Designing an antibody Fv against galactoside O-acetyltransferase

The target is galactoside O-acetyltransferase: MNILKRLLKMKGNTPTVVYTSGGFNGKLIGKPDQIGDFSVINYGGDVIIGKNVKIGYGVIIISASTITGTDSSKYIKNPVKIGDNVEIGSNATVLPGVTIGDNATVGAGAVVTEDVPPNSVVVGVPAKVVKWKNKSES

The starting Fv, numbered sequentially along each chain, is: VH: EVQLVESGGGLVQPGGSLRLSCAASGFTISNYEMHWVRQAPGKGLEWVAYIDVLVDETYYADSVKGRFTISADTSKNTAYLQMNSLRAEDTAVYYCARAPGTVVSGGYGLGYWGQGTLVTVSS VL: DIQMTQSPSSLSASVGDRVTITCRASQSISFQLAWYQQKPGKAPKLLIYSFNTLHSGVPSRFSGSRSGTDFTLTISSLQPEDFATYYCQQQKRGSPYTFGQGTKVEIK

A model of the two together, with the target as the first chain:
Amino acid sequence: MNILKRLLKMKGNTPTVVYTSGGFNGKLIGKPDQIGDFSVINYGGDVIIGKNVKIGYGVIIISASTITGTDSSKYIKNPVKIGDNVEIGSNATVLPGVTIGDNATVGAGAVVTEDVPPNSVVVGVPAKVVKWKNKSES
Amino acid sequence: EVQLVESGGGLVQPGGSLRLSCAASGFTISNYEMHWVRQAPGKGLEWVAYIDVLVDETYYADSVKGRFTISADTSKNTAYLQMNSLRAEDTAVYYCARAPGTVVSGGYGLGYWGQGTLVTVSS
Amino acid sequence: DIQMTQSPSSLSASVGDRVTITCRASQSISFQLAWYQQKPGKAPKLLIYSFNTLHSGVPSRFSGSRSGTDFTLTISSLQPEDFATYYCQQQKRGSPYTFGQGTKVEIK
Repeated sequence: MNILKRLLKMKGNTPTVVYTSGGFNGKLIGKPDQIGDFSVINYGGDVIIGKNVKIGYGVIIISASTITGTDSSKYIKNPVKIGDNVEIGSNATVLPGVTIGDNATVGAGAVVTEDVPPNSVVVGVPAKVVKWKNKSES
Repeated sequence: EVQLVESGGGLVQPGGSLRLSCAASGFTISNYEMHWVRQAPGKGLEWVAYIDVLVDETYYADSVKGRFTISADTSKNTAYLQMNSLRAEDTAVYYCARAPGTVVSGGYGLGYWGQGTLVTVSS
Repeated sequence: DIQMTQSPSSLSASVGDRVTITCRASQSISFQLAWYQQKPGKAPKLLIYSFNTLHSGVPSRFSGSRSGTDFTLTISSLQPEDFATYYCQQQKRGSPYTFGQGTKVEIK
């Protein structure tokens, strides 16, 4: 996925940070304390953001709802949940259905395909745990 | 401080109904998964249901599906468990519980528990 | 449903012993495993979440580890207050949050 192409398709007097439902009935709850330019938050499948969240430049968070398998679409949601005190490095991508635990750090350029444990540092494509922080409670 | 107080337990005949309440204080239930867990006398813990109001998601154990309904009233900061078609095997202490996180409480364990309320299903 | 097979069902140990309790998940649950302690007449108490993270106020003699779908709770040096029943619980989102059957730790 080319982040620059997506940002260019969204211009037309829009802000440099894009919040979009993508045409679905999702909701955005909470806001990051910091979010860098050219970031996109697609809340079509719901995006829930905790306190003291810092998001870098050009971050893409995708929660668009999809219909999968034989199950009713009303039972399948792709919410992205971002815990308290999370930091998301520049150019990271967060895929639908991911939960990022409290106090986690997502390294720059990472592609987050699975839930991120609390108190961890994840990097890479796909993102994997490379470090555990000393425990903290939020 | 976080507190959970269950109420509504009691004696009921098989086939009857009860509604349990879990009054929460110290946090806003709409930001957390709220759970019911039961324990039959002398037995282990059995998870019953959860509700996540933010994403309108509920899930039930197979043993109660179709008979029990979990719900929440965010204006009263209270979760409920409506129990219908009760059976003798539903006799248990019912606990209300919440995970230790904030908005991402699902999957992180149940860090806060009420005192439990006893439901006895007997003729 | 994801079944959690907990072992042993009970054990006897002395103060100071190293105690291990295991849970096996019937399928992958990633990191989403919690451990609880329960004393008679009390609600369960969370010890460990996300398989290896101690809950606030839990002594450091408790630890958790994982190998694939096998999860272990370790008490490095058993204390008098640790005689209780222990439960694991898997918490993979979108599924029932299944408990193991429990392990009663008794004084020898």

None of these binders has been made or tested, so every structure and binding effect here is a prediction.

Is VH G107Y expected to raise or lower affinity? It is expected to raise it by a large margin. This CDR-H3 glycine has no steady contact with the target, whereas tyrosine packs against target P118 and hydrogen-bonds to N119. The pose shifts too. VH S105 gains a backbone hydrogen bond with target D102, VH D56 forms a salt bridge with target K27, and VH V104 replaces V103 against target I48. Meanwhile, VH T102 loses its hydrogen bond to target D84, and VH Y108 leaves P118. The gain may owe as much to this rearrangement as to the tyrosine's own contacts. This variant becomes the parent sequence.

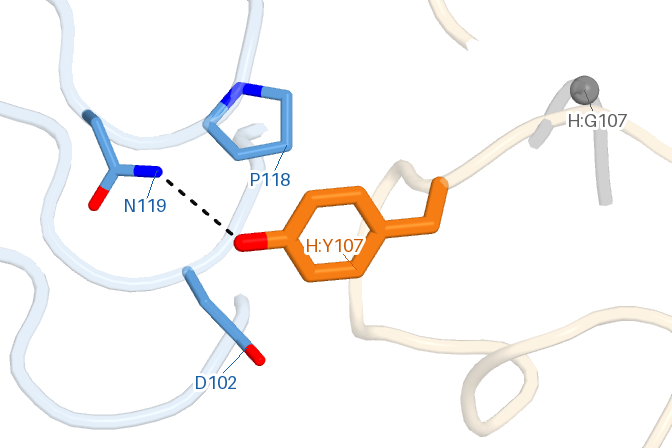
VH G107Y near target D102, P118 and N119, with the old binder laid onto the new pose, the old side chain in gray, the new one in orange and target residues in blue. In every panel, a dashed line is a polar contact in that particular model; the text counts only contacts that most of the models share.

What is the net effect on binding of VL F31V? The prediction is essentially none. In CDR-L1, phenylalanine lies against target D115, V116 and P117. Valine keeps P117 and picks up target W132, while VL R93 gains a hydrogen bond to the backbone of target G97. The exchange appears to be about even, and the parent sequence keeps F31.

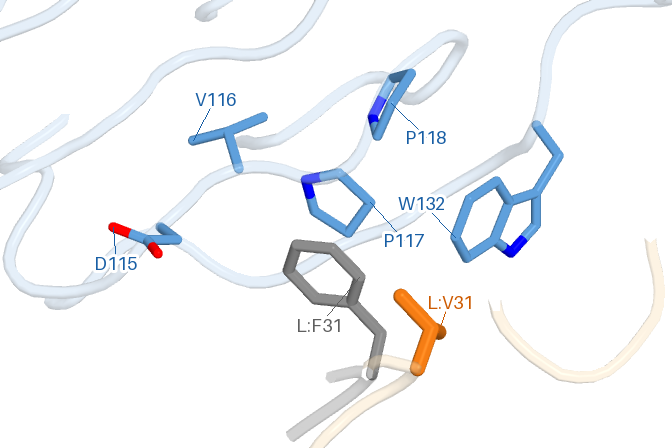
VL F31V beside target D115, V116, P117, P118 and W132.

Does VH Y107W leave the target more firmly bound? No, it is predicted to be held far less firmly. Tyrosine's contacts with target P118 and N119 give way to a model with no reliable placement of the Fv. Tryptophan's larger double ring may not fit beside this target loop, so the tyrosine stays.

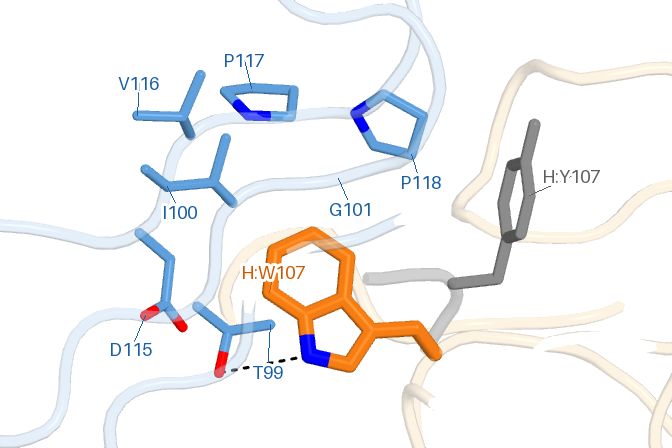
VH Y107W with target T99 to G101 and D115 to P118.

Does combining VH G106E, VL F31P and VL T53N impair binding? Yes, predicted binding suffers badly. In the parent sequence, VH G106 grazes target T99, G101 and P118, VL F31 packs on target D115 to P117, and VL T53 in CDR-L2 only brushes target K135. The variant has no dependable pose. Glutamate could crowd the glycine's space, or proline could distort CDR-L1, but the effects cannot be separated. All three changes are dropped.

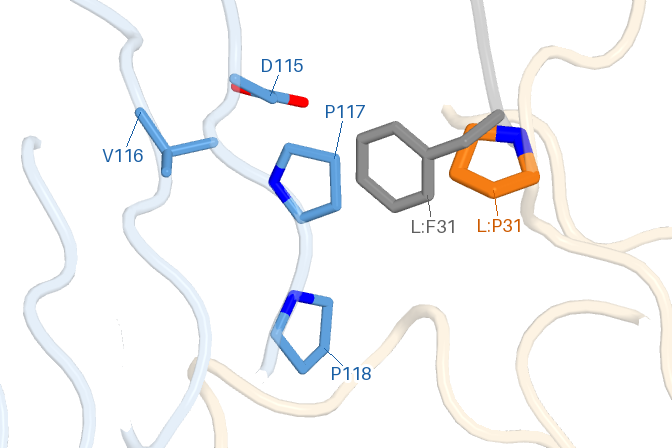
VL F31P next to target D115, V116, P117 and P118.

Are VH V55Y, V103Y and Y108E together expected to enhance or reduce affinity? They are expected to reduce it sharply. Beforehand, VH V55 in CDR-H2 sits against target D46, I48 and P79, VH V103 just reaches target K81, and VH Y108 hydrogen-bonds to target D115. Afterward, the complex cannot be modelled with confidence. The tyrosines add bulk, and the glutamate could put a negative charge beside D115, though no single change can be blamed. None is kept.

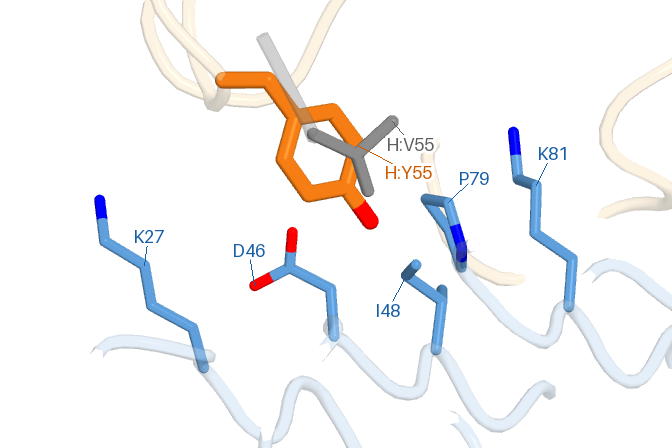
VH V55Y among target K27, D46, I48, P79 and K81.

What happens to binding overall when the parent sequence takes VH V104T? The model gives a clear net gain. Like valine, threonine at this CDR-H3 position packs on the target's strand residues I48, K81 and I82 and makes a backbone hydrogen bond with G83. It no longer packs on G83, and elsewhere VH L54 loses target I29 and VH D56 loses its salt bridge with target K27. These contacts do not explain the gain. Threonine swaps a methyl for a hydroxyl while keeping the shape, which may suit a partly polar site. The change is carried forward.

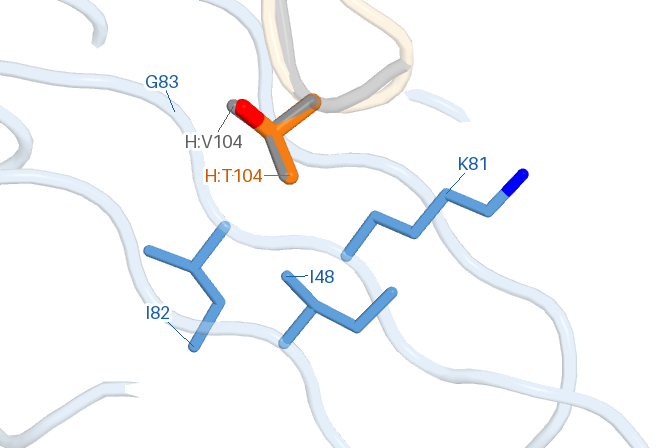
VH V104T against target I48, K81, I82 and G83.

Is the target held more firmly with VH V103E? No, far less firmly, according to the prediction. Valine makes only glancing contact with target K81 and T99. Glutamate might seem a natural partner for the lysine, yet the variant yields no convincing pose. Perhaps the charge disturbs CDR-H3 or is costly to bury, but the contacts leave this open. Valine stays.

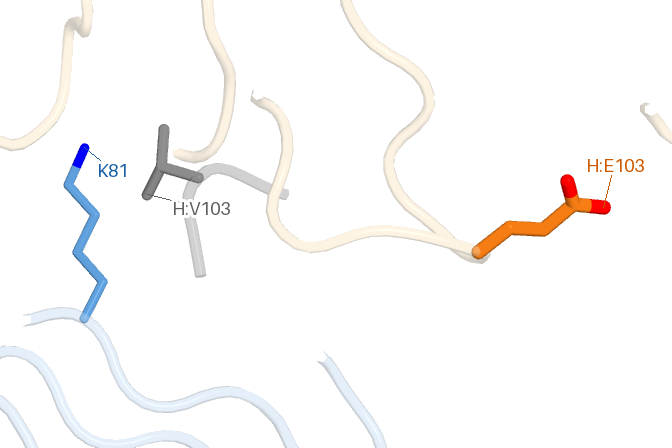
VH V103E near target K81, with the variant laid onto the earlier design's pose.

Do VH V103E, VH G106S and VL L54I together harm binding? Yes, the predicted harm is severe. In the parent sequence, VH V103 and G106 only skim the target, and VL L54 makes no steady contact. Again the variant has no trustworthy pose. Since V103E does this alone, the result says little about the other two changes, and the set is discarded.

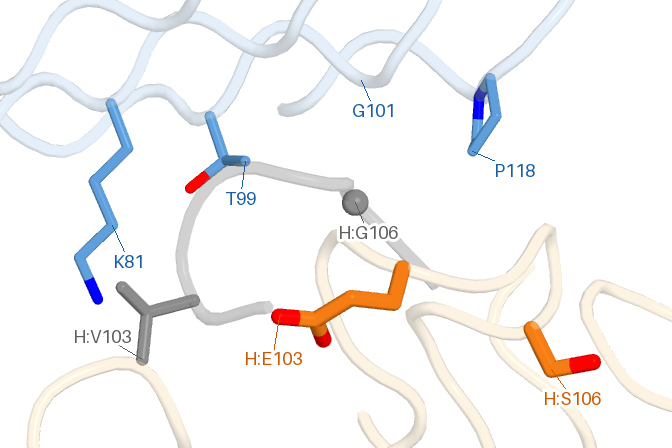
VH G106S and V103E near target K81, T99, G101 and P118, with the variant laid onto the earlier design's pose.

Should VH E33S strengthen or weaken binding? It is expected to do neither. This CDR-H1 position has no lasting contact with the target as either glutamate or serine, so its charge seems to matter little. The parent sequence is unchanged.

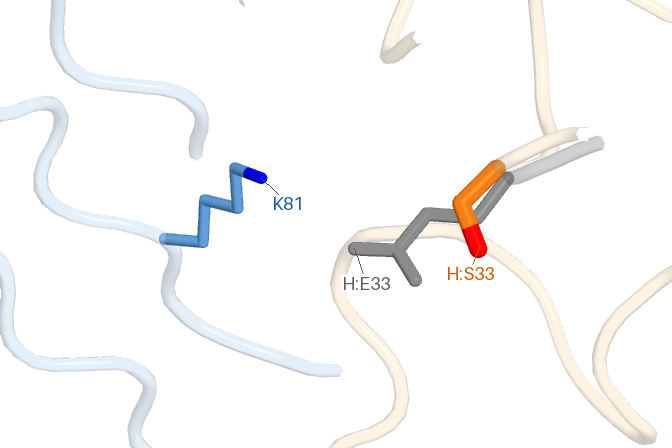
VH E33S, shown with target K81.

What is the net effect of VH E57Q, VL Q32K and VL L33F together? A clear gain in binding is predicted. In CDR-L1, VL Q32 hydrogen-bonds to target D115, while lysine packs against it and forms a salt bridge. In CDR-H2, VH E57 barely reaches target P79 and K81, while glutamine settles against P79. VL position 33 has no steady target contact either way. Elsewhere, VL F31 loses target V116, and VL R93 no longer sits close to the like charge of target K81. The new charge pair is a plausible contributor, but no variant isolates it. All three changes enter the parent sequence.

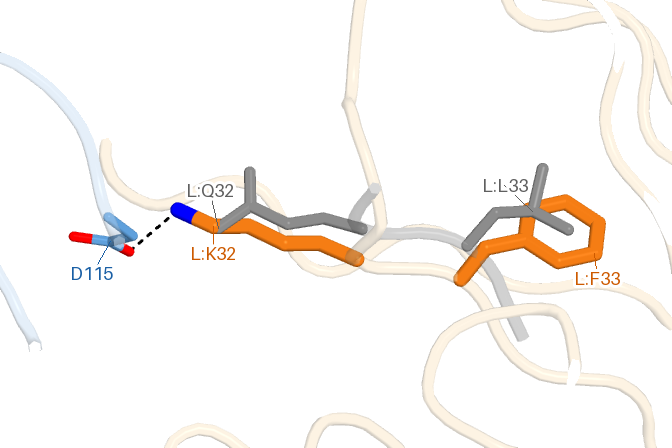
VL Q32K and L33F near target D115.

Does VL F31L tighten the hold on the target? No, the computed hold is about as firm as before. Phenylalanine packs on target D115 and P117, and leucine on P117 and W132, while VL T53 gains a hydrogen bond to target K135. As with valine, an aliphatic side chain seems able to stand in for the ring. The parent sequence retains F31.

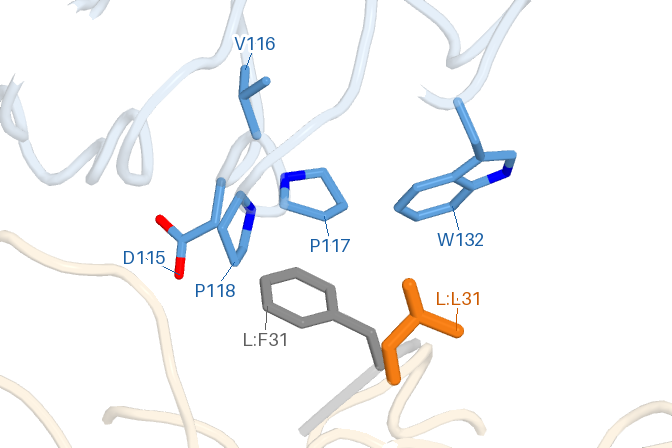
VL F31L beside target D115, V116, P117, P118 and W132.

Does VH Y107V impair binding? No, predicted binding is left largely intact. Valine only grazes target P118 and gives up the hydrogen bond to N119, and VL R93 loses its hydrogen bond to target T99. Tyrosine's own contacts therefore look dispensable in this parent sequence. Its advantage over glycine may come from restraining CDR-H3, which valine could also do, while tryptophan may simply be too large. With no gain from the swap, Y107 remains.

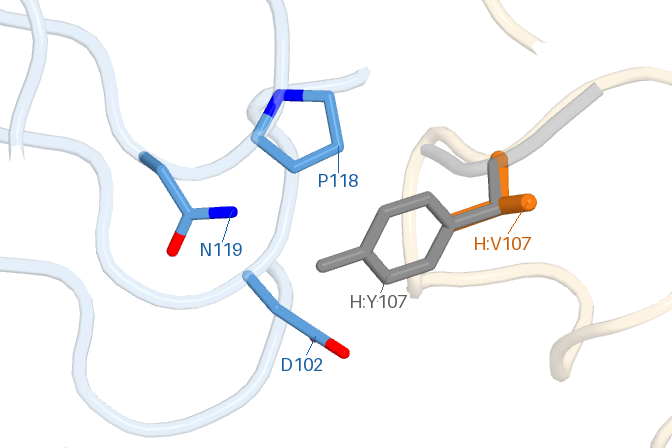
VH Y107V near target D102, P118 and N119.

Is VH T104V expected to enhance or reduce affinity? It is expected to reduce it clearly. Valine keeps the packing on target I48, K81 and I82 and adds G83, but the backbone hydrogen bond with G83 disappears. An earlier parent sequence made that bond with valine, so its loss is at best a partial explanation. Still, the swap favors threonine in both directions, and T104 stays.

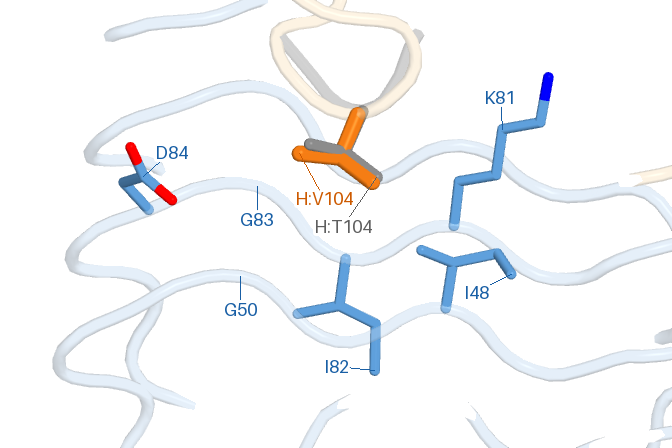
VH T104V with target I48, G50 and K81 to D84.

How does binding fare overall with VH S105Y? The model shows a large net loss. Tyrosine preserves serine's backbone hydrogen bond with target D102, and VH V103 gains packing on target K81, but VH T104 loses its backbone bond with target G83. The bulky ring may push the neighboring part of CDR-H3 out of alignment. Serine is retained.

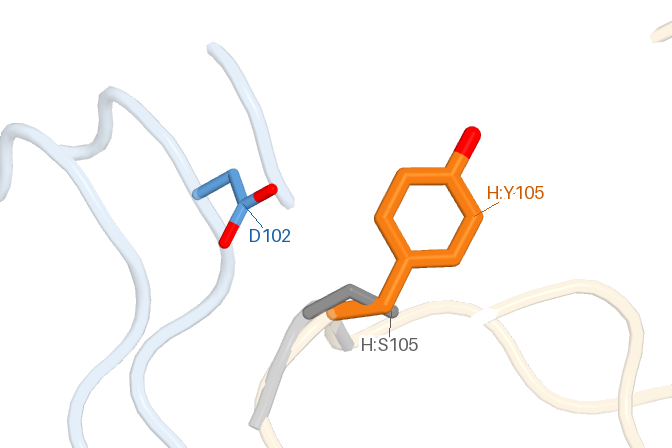
VH S105Y beside target D102.

Would VH V55I bind the target more firmly? No, it is predicted to bind about as firmly. Isoleucine keeps valine's packing on target D46, I48 and P79 but loses K81, while VL F31 regains target V116. The patch seems to accept an extra carbon without rewarding it, so the parent sequence keeps valine.

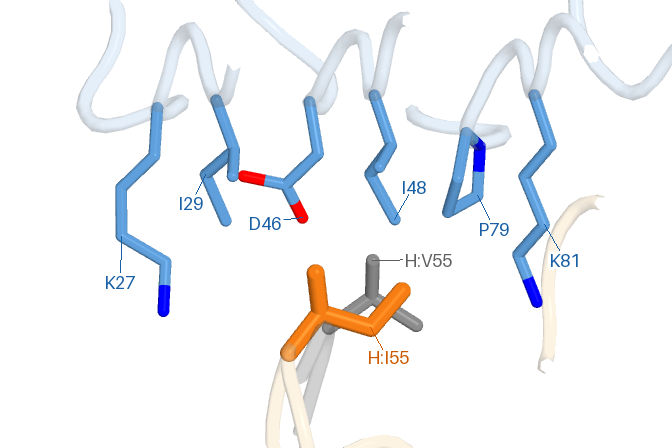
VH V55I among target K27, I29, D46, I48, P79 and K81.

Is binding impaired by VH G106I? Yes, heavily so in the prediction. Glycine only skims target T99, G101 and P118, whereas isoleucine packs on T99, I100 and G101. Its neighbors lose out: VH T104 comes away from target K81, VH S105 loses its backbone bond with target D102, and VH Y107 loses its bond to target N119. Glycine probably lets the loop lie close to the target in a way a branched side chain cannot, and it is kept.

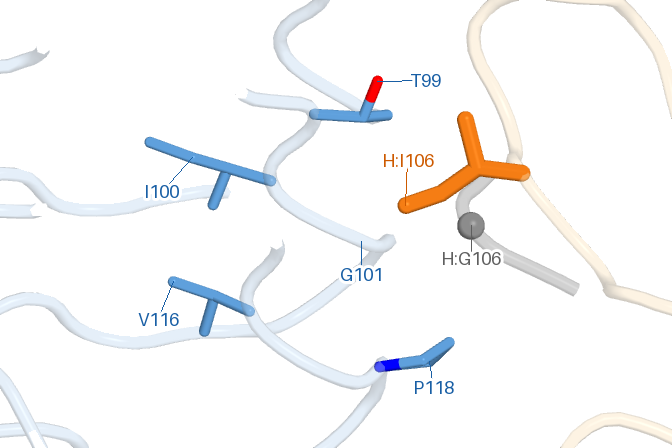
VH G106I against target T99, I100, G101, V116 and P118.

Is VL F31T expected to raise or lower affinity? Neither is expected. Phenylalanine's packing on target D115 and P117 dwindles to a light touch of threonine on P117. Together with valine and leucine, this suggests that the position contributes little. The parent sequence stands.

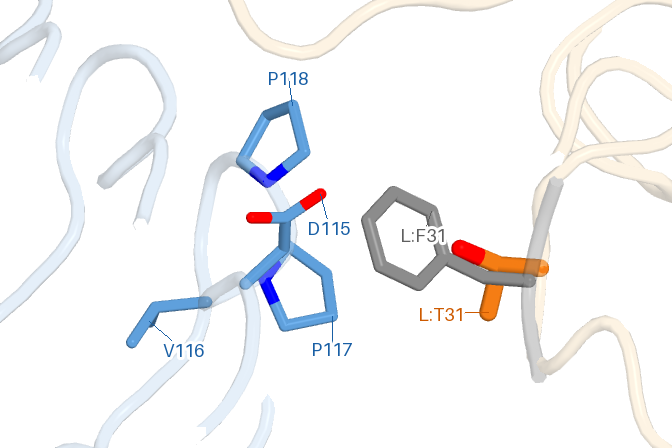
VL F31T next to target D115, V116, P117 and P118.

The best design overall carries VH E57Q, V104T and G107Y with VL Q32K and L33F. It has a confidently modelled interface and is predicted to bind far better than the starting Fv.

Its sequence is: VH: EVQLVESGGGLVQPGGSLRLSCAASGFTISNYEMHWVRQAPGKGLEWVAYIDVLVDQTYYADSVKGRFTISADTSKNTAYLQMNSLRAEDTAVYYCARAPGTVTSGYYGLGYWGQGTLVTVSS VL: DIQMTQSPSSLSASVGDRVTITCRASQSISFKFAWYQQKPGKAPKLLIYSFNTLHSGVPSRFSGSRSGTDFTLTISSLQPEDFATYYCQQQKRGSPYTFGQGTKVEIK

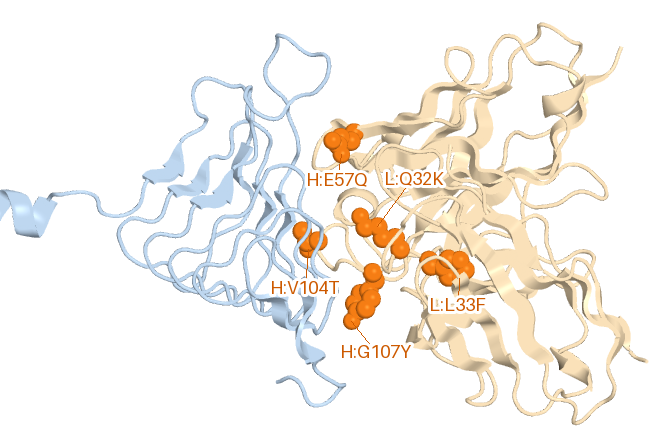
The whole final complex, with the target in pale blue, the binder in pale orange and side chains that differ from the start as orange spheres.

The predictions favor a CDR-H3 that lies close enough to pair its backbone with target G83 and D102. They prefer threonine to valine at VH 104, serine to tyrosine at VH 105, and glycine to isoleucine at VH 106. At VH 107, beside target P118, tyrosine does far better than glycine, and valine can replace it.

On either side, the favored design pairs charges and covers small hydrophobic patches. In CDR-H2, VH D52 and D56 meet target K81 and K27, VH L54 covers target I29 and I48, and valine or isoleucine at VH 55 covers target I48 and P79, with VH Q57 also on P79. Target D115 draws positive charges from VL K32 and R93 and a hydrogen bond from VH Y108, although K32 and Q57 are supported only as part of a combined change. VL 31 and VH 33 offer room for variation. The predictions argue against glutamate at VH 103, bulk at VH 105 or 106, and tryptophan at VH 107.